Substitutions in a nanobody modelled against a Marinimicrobia glutaredoxin

The target is a glutaredoxin, or a domain of one, from a Marinimicrobia bacterium.

Target sequence: MNQEQKDLVKNTINSNKIFVMLKGTPEQPRCGFSNRVVQVLNHFDVEYSSLNVFDNVELMNLIKEYSNWPTTPQLYVNGELIGGCDIVEELAQNGELKNILDKAK

Starting nanobody sequence: EVQLQASGGGLVQAGGSLRLSCAASGSDVKIVIMAWYRQSPGKERELVAKSAGARPIYADSVKGRFTISNDAAKNTVDLQMNSLKPEDTAVYYCNAEYGDIDDDSDELKSVWGQGTQVTVSS

The site spans target loop residues K23 and N68 to T72, strand residues E80 to I82, and helical residues including F33, K64, I87, E90, L91, E96 and I100. Numbering is sequential along each chain and follows no antibody scheme. All structures and outcomes are computed, and none is measured in the laboratory. Each trial modifies the current lead, initially the starting nanobody, and is compared with it.

Trial 1 changes G to D at position 53 and A to S at position 54, in CDR2. G53 grazes target W69, L81 and I82, while A54 rests against target E80 and forms a backbone hydrogen bond with L81. The predicted grip is greatly loosened, and the pair is dropped. The variant has no reliable modelled placement. An aspartate may fit poorly so near hydrophobic residues, but the two effects cannot be separated.

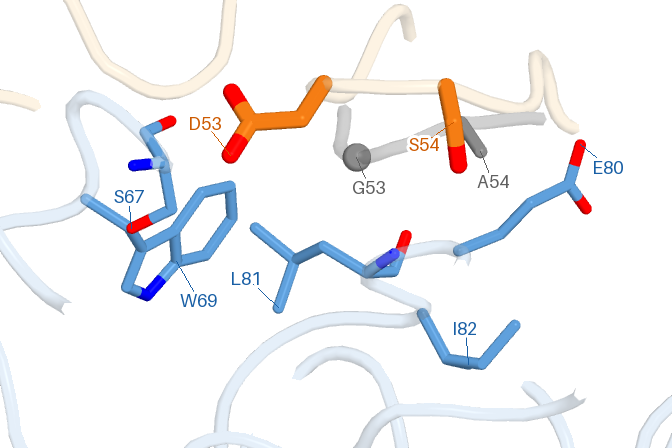
G to D at position 53 and A to S at position 54, overlaid on the earlier pose near target W69, E80, L81 and I82, with old side chains gray, new ones orange and target residues blue. In every panel, a dashed line is a polar contact in that particular model; the text follows the consensus of the predictions, so the two can differ.

Trial 2 changes V to A at position 32, in CDR1, where valine lies against target W69 and P70. The variant is predicted to bind more strongly and becomes the current lead. Alanine keeps both contacts, and binder K30 now reaches P70. The smaller side chain may let CDR1 settle closer to the target loop.

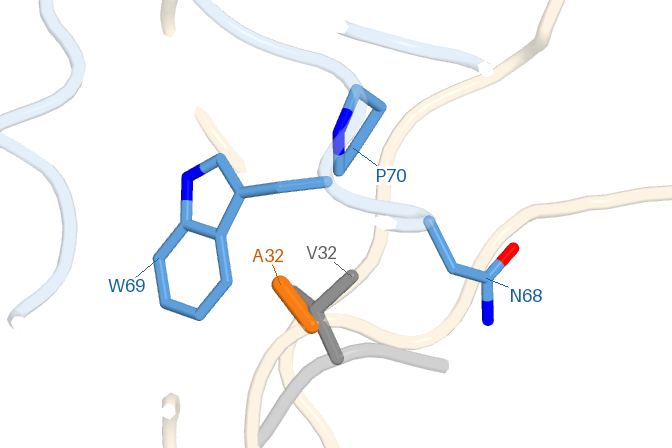
V to A at position 32, with target N68, W69 and P70.

Trial 3 changes R to V at position 55, in CDR2. The arginine contacts target I100 and lies near the like charge of target K103. Modelled in complex, the variant appears a much stronger binder, and it takes over as the current lead. Valine retains the I100 contact without the nearby charge conflict. A compact nonpolar side chain plausibly suits this hydrophobic spot better than a long cationic one.

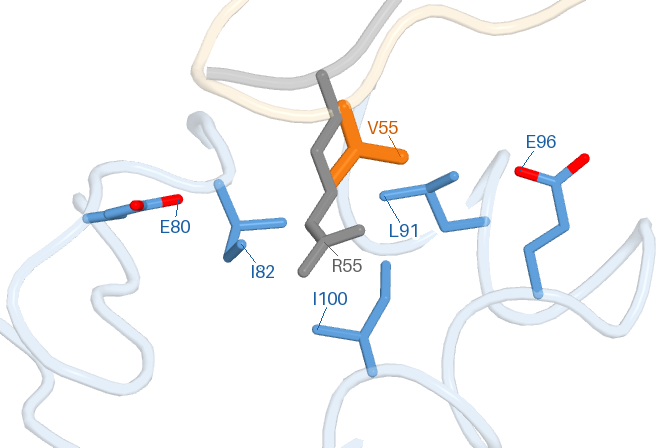
R to V at position 55, with target I82, L91, E96 and I100.

Trial 4 changes A to N at position 54, where alanine meets target E80 and bonds through its backbone to L81. With asparagine in place, predicted binding is weaker, and alanine is retained. Asparagine preserves these interactions and adds a hydrogen bond to the L81 backbone, while binder V55 gains contact with target L91. The contacts do not explain the loss, although partly burying a polar amide may cost more than its bond returns.

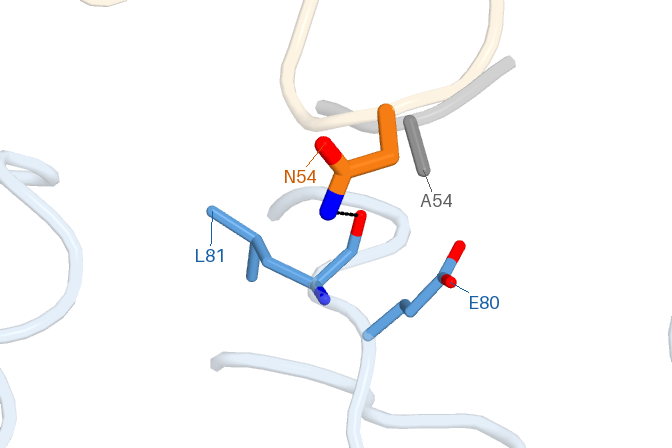
A to N at position 54, with target E80 and L81.

Trial 5 changes K to N at position 30, in CDR1, where lysine lies along target N68 and hydrogen bonds to it. The substitution leaves predicted affinity about the same and is not adopted. Asparagine keeps the hydrogen bond and leans on target P70. Elsewhere, binder D104 loses a backbone hydrogen bond to target K23, and binder D106 loses contact with target T71. Either polar side chain seems adequate beside N68.

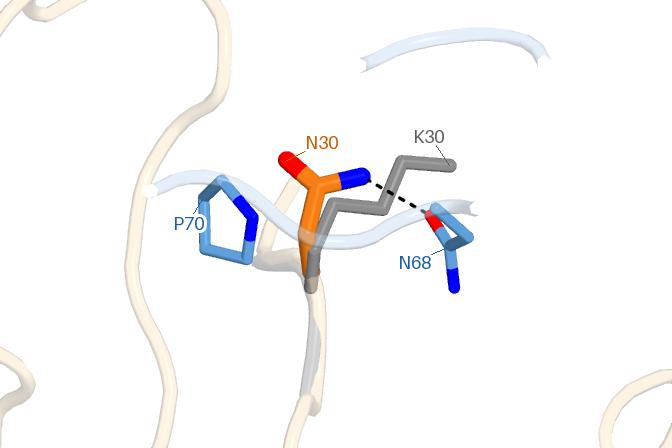
K to N at position 30, with target N68 and P70.

Trial 6 changes S to L at position 105, in CDR3, where serine only skims target F33. The computed hold on the target is much looser, so serine stays. Leucine makes only glancing contact with target P70 and T71. The D104 and D106 interactions lost in trial 5 disappear again, but their loss carried no evident cost there. Leucine may instead disturb the loop while finding little surface to bury against.

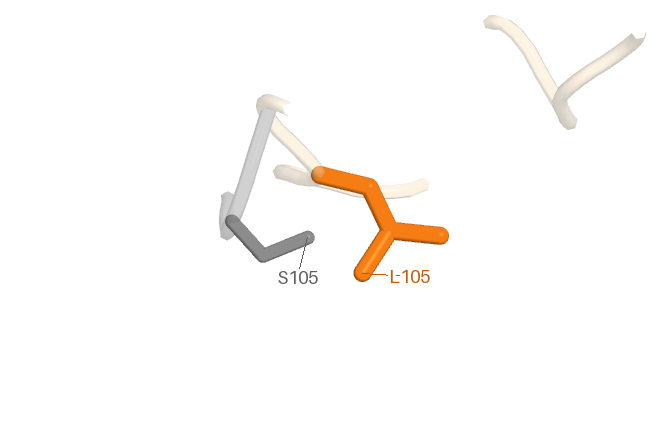
S to L at position 105, with no target residue close enough to be drawn.

Trial 7 changes A to T at position 52, in CDR2, and D to S at position 106, in CDR3. A52 sits against target W69 and I87. D106 forms a salt bridge with target K23, hydrogen bonds to the T72 backbone and contacts F33, T71 and T72. The variant is expected to bind far less strongly and is discarded. No dependable complex emerges. Threonine may crowd its neighbours and serine cannot form the salt bridge, so either could contribute.

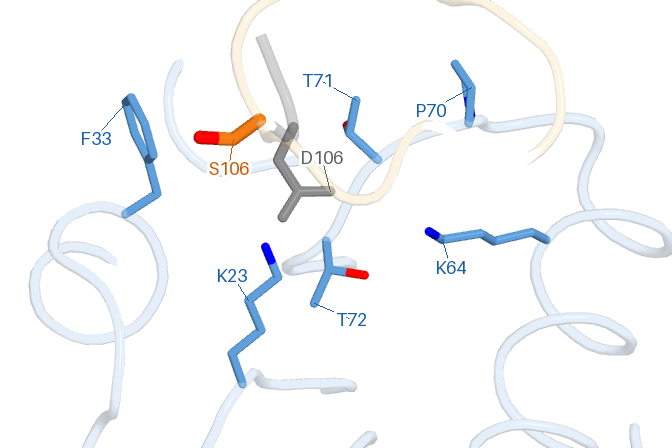
D to S at position 106, with target K23, F33, T71 and T72.

Trial 8 changes K to N at position 30 and D to N at position 100, in CDR3. K30 contacts and hydrogen bonds to target N68, while D100 just brushes target P70. In the modelled complex the variant seems a stronger binder, and both substitutions enter the current lead. The contacts change as in trial 5, with N100 still marginal to P70. Since N30 alone made little difference, the gain likely comes from N100, by itself or with N30. Removing a charge from the acidic CDR3 may help, though no new contact at position 100 accounts for it.

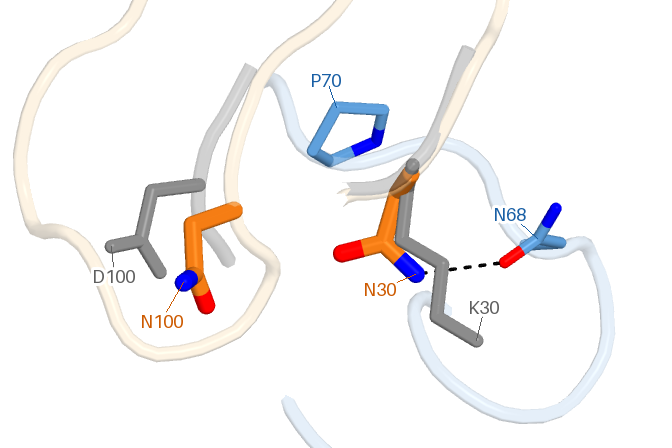
K to N at position 30 and D to N at position 100, with target N68 and P70.

Trial 9 changes V to R at position 55 and P to T at position 56, in CDR2. V55 rests on target I100, and P56 lightly touches target E96. With both in place, binding is predicted to be far weaker, and the current lead stands. Arginine contacts I82 and I100, and threonine stays marginal to E96. Binder K50 no longer lies against target E90, and the salt bridge from binder K63 to E96 breaks. The result agrees with trial 3, although losing the rigid proline may also matter.

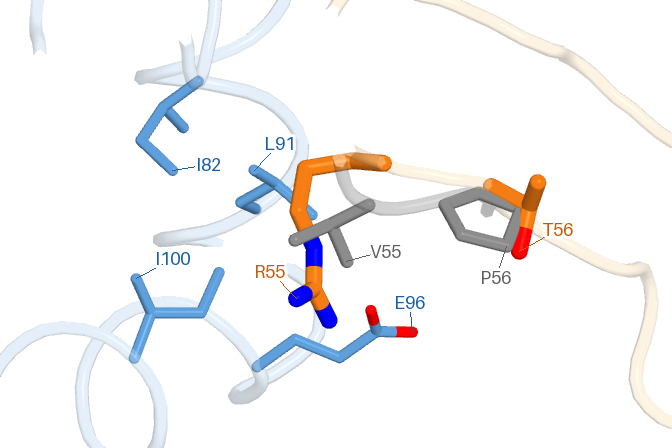
V to R at position 55 and P to T at position 56, with target I82, L91, E96 and I100.

Trial 10 changes D to T at position 106. The aspartate contacts target F33, pairs with K23 and hydrogen bonds to the T72 backbone. Introducing threonine sharply decreases predicted affinity, and it is not kept. Only the F33 contact survives at this position. Binder D104 takes up a salt bridge with K23, and binder E97 is no longer near the like charge of target D86, yet these do not compensate. A carboxylate placed to engage K23 and T72 together appears important.

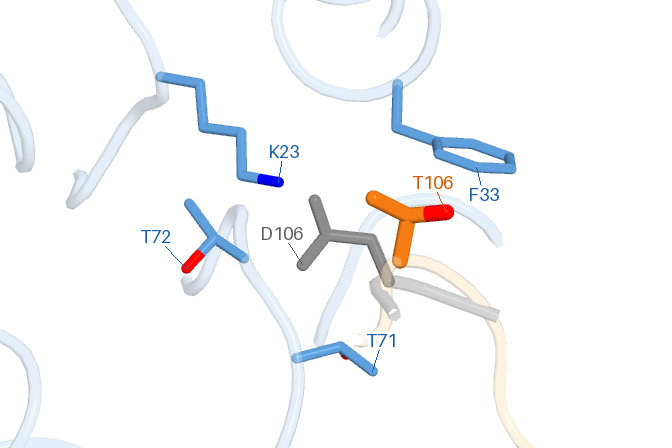
D to T at position 106, with target K23, F33, T71 and T72.

Trial 11 changes I to P at position 31, in CDR1, and S to P at position 105. I31 grazes target N68, and S105 now grazes target P70 and T71. The modelled grip loosens, and neither proline is carried forward. P31 remains peripheral, while P105 settles against target P70. Binder N30 trades its P70 contact for a backbone hydrogen bond to N68, binder D104 pairs with target K64, and binder K50 no longer rests on target E90. Either proline could be constraining its loop unfavourably.

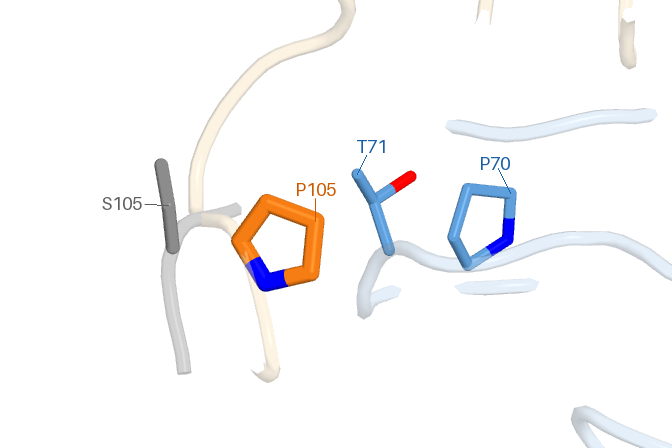
S to P at position 105, with target P70 and T71.

Trial 12 changes A to R at position 54 and D to T at position 106. A54 adjoins target E80 and L81, and D106 engages target K23, F33 and T72. This variant is predicted to bind far less strongly and is set aside. Its position on the target cannot be modelled with confidence. T106 alone was already very costly but kept a defined pose, so the bulky arginine may add further disruption.

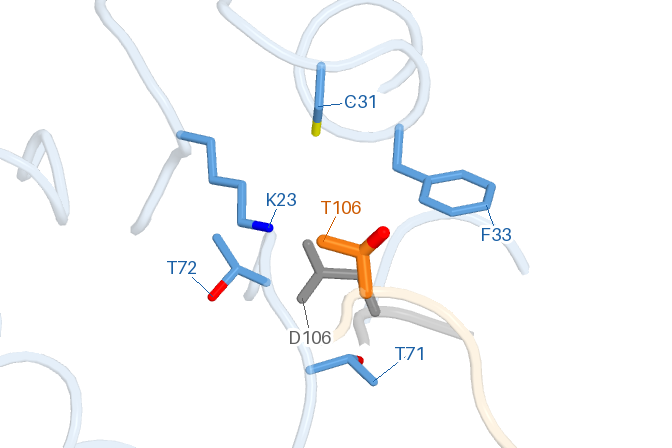
D to T at position 106, with target K23, F33, T71 and T72.

Trial 13 changes I to F at position 101, in CDR3, where isoleucine lies against target K64 and P70. The modelled variant looks a much weaker binder, and isoleucine remains. Phenylalanine keeps those contacts and extends to target N68 and W69, while binder N30 loses P70. The ring may intrude where CDR1 meets the target loop, so that wider contact comes with a poorer fit.

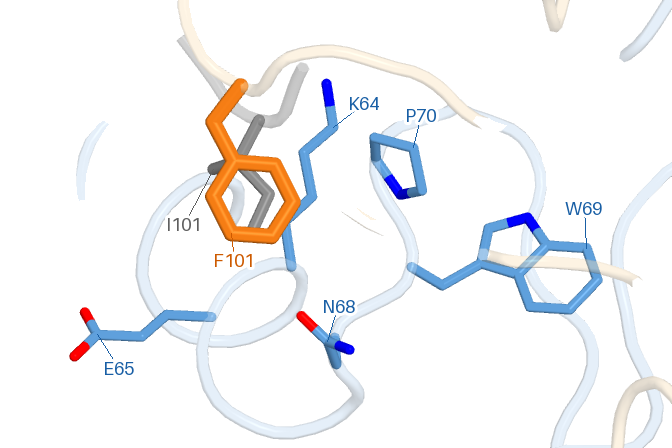
I to F at position 101, with target K64, N68, W69 and P70.

Trial 14 changes D to S at position 106, replacing the partner of target K23, F33 and T72. With serine, computed binding is weaker than for the current lead, which is retained. Like threonine, serine keeps only the F33 contact, again pointing to the value of the carboxylate. The contacts do not show why its penalty is smaller. Its defined pose suggests that T52 contributed to the result of trial 7, although the lead has since changed.

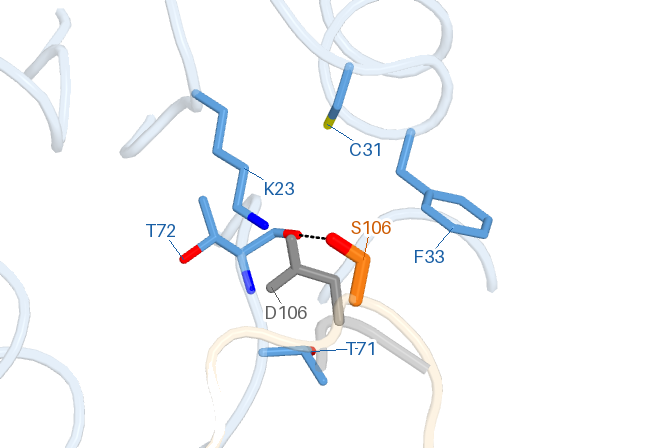
D to S at position 106, with target K23, F33, T71 and T72.

Trial 15 changes N to K at position 30 and D to Y at position 102, in CDR3. N30 hydrogen bonds to target N68 and touches P70, whereas D102 has no consistent target contact. The pair lowers predicted affinity and is dropped. Lysine now only skims N68, and tyrosine reaches target N61. Losing the hydrogen bond may matter, but lysine and asparagine were comparable in trial 5, so tyrosine could equally be responsible.

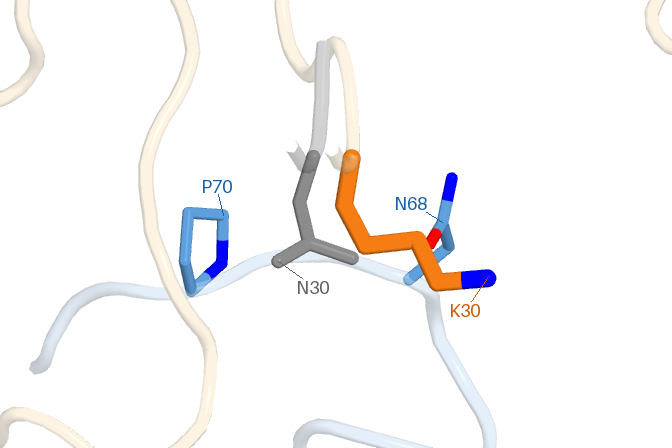
N to K at position 30, with target N68 and P70.

Trial 16 changes G to Q at position 99, in CDR3, where glycine lightly touches target P70. The predicted grip is greatly weakened, and glycine is kept. Glutamine presses against P70, but binder N30 loses its hydrogen bond to target N68, binder I101 leaves target K64, and binder K50 no longer rests on target E90. The added side chain may displace the binder or deny CDR3 a conformation that glycine allows.

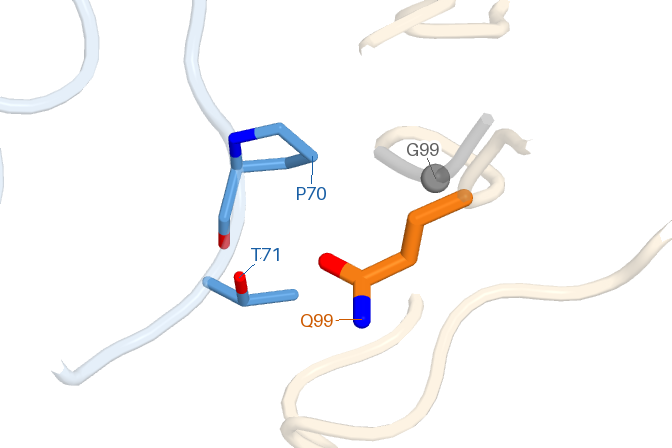
G to Q at position 99, with target P70 and T71.

The best design overall is that of trial 8, which carries N30, A32, V55 and N100. It has a confidently modelled interface and is predicted to bind far more strongly than the starting nanobody.

Final sequence: EVQLQASGGGLVQAGGSLRLSCAASGSDVNIAIMAWYRQSPGKERELVAKSAGAVPIYADSVKGRFTISNDAAKNTVDLQMNSLKPEDTAVYYCNAEYGNIDDDSDELKSVWGQGTQVTVSS

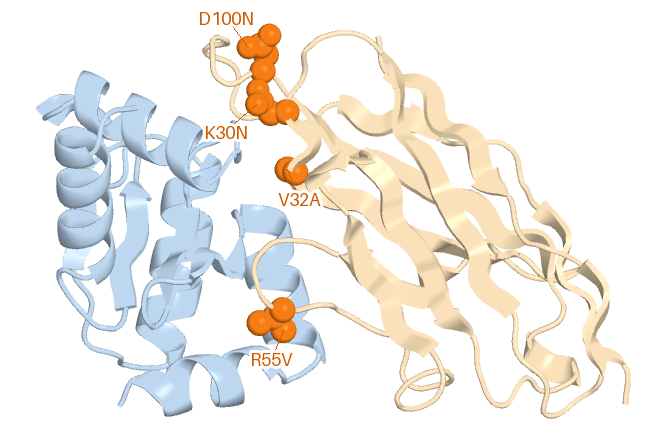
The whole final complex, with the target pale blue, the binder pale orange and side chains that differ from the start as orange spheres.

For this target, the predictions favor aspartate at binder position 106 to engage target K23 and T72, a compact nonpolar residue at 55 against target I100, and alanine at 32 beside target W69. They also favor alanine at 54, glycine at 99 and isoleucine at 101. Asparagine at 100 appears helpful alongside asparagine at 30, which hydrogen bonds to target N68. Binder I33, A52, I57 and L108 supply nonpolar contacts across target W69, P70, I87 and L91, while binder K50 and K63 pair with target E90 and E96, although none of these was varied alone. The predictions disfavor arginine at 55, serine or threonine at 106, and the larger side chains tried singly at 54, 99, 101 and 105, even where they add contacts.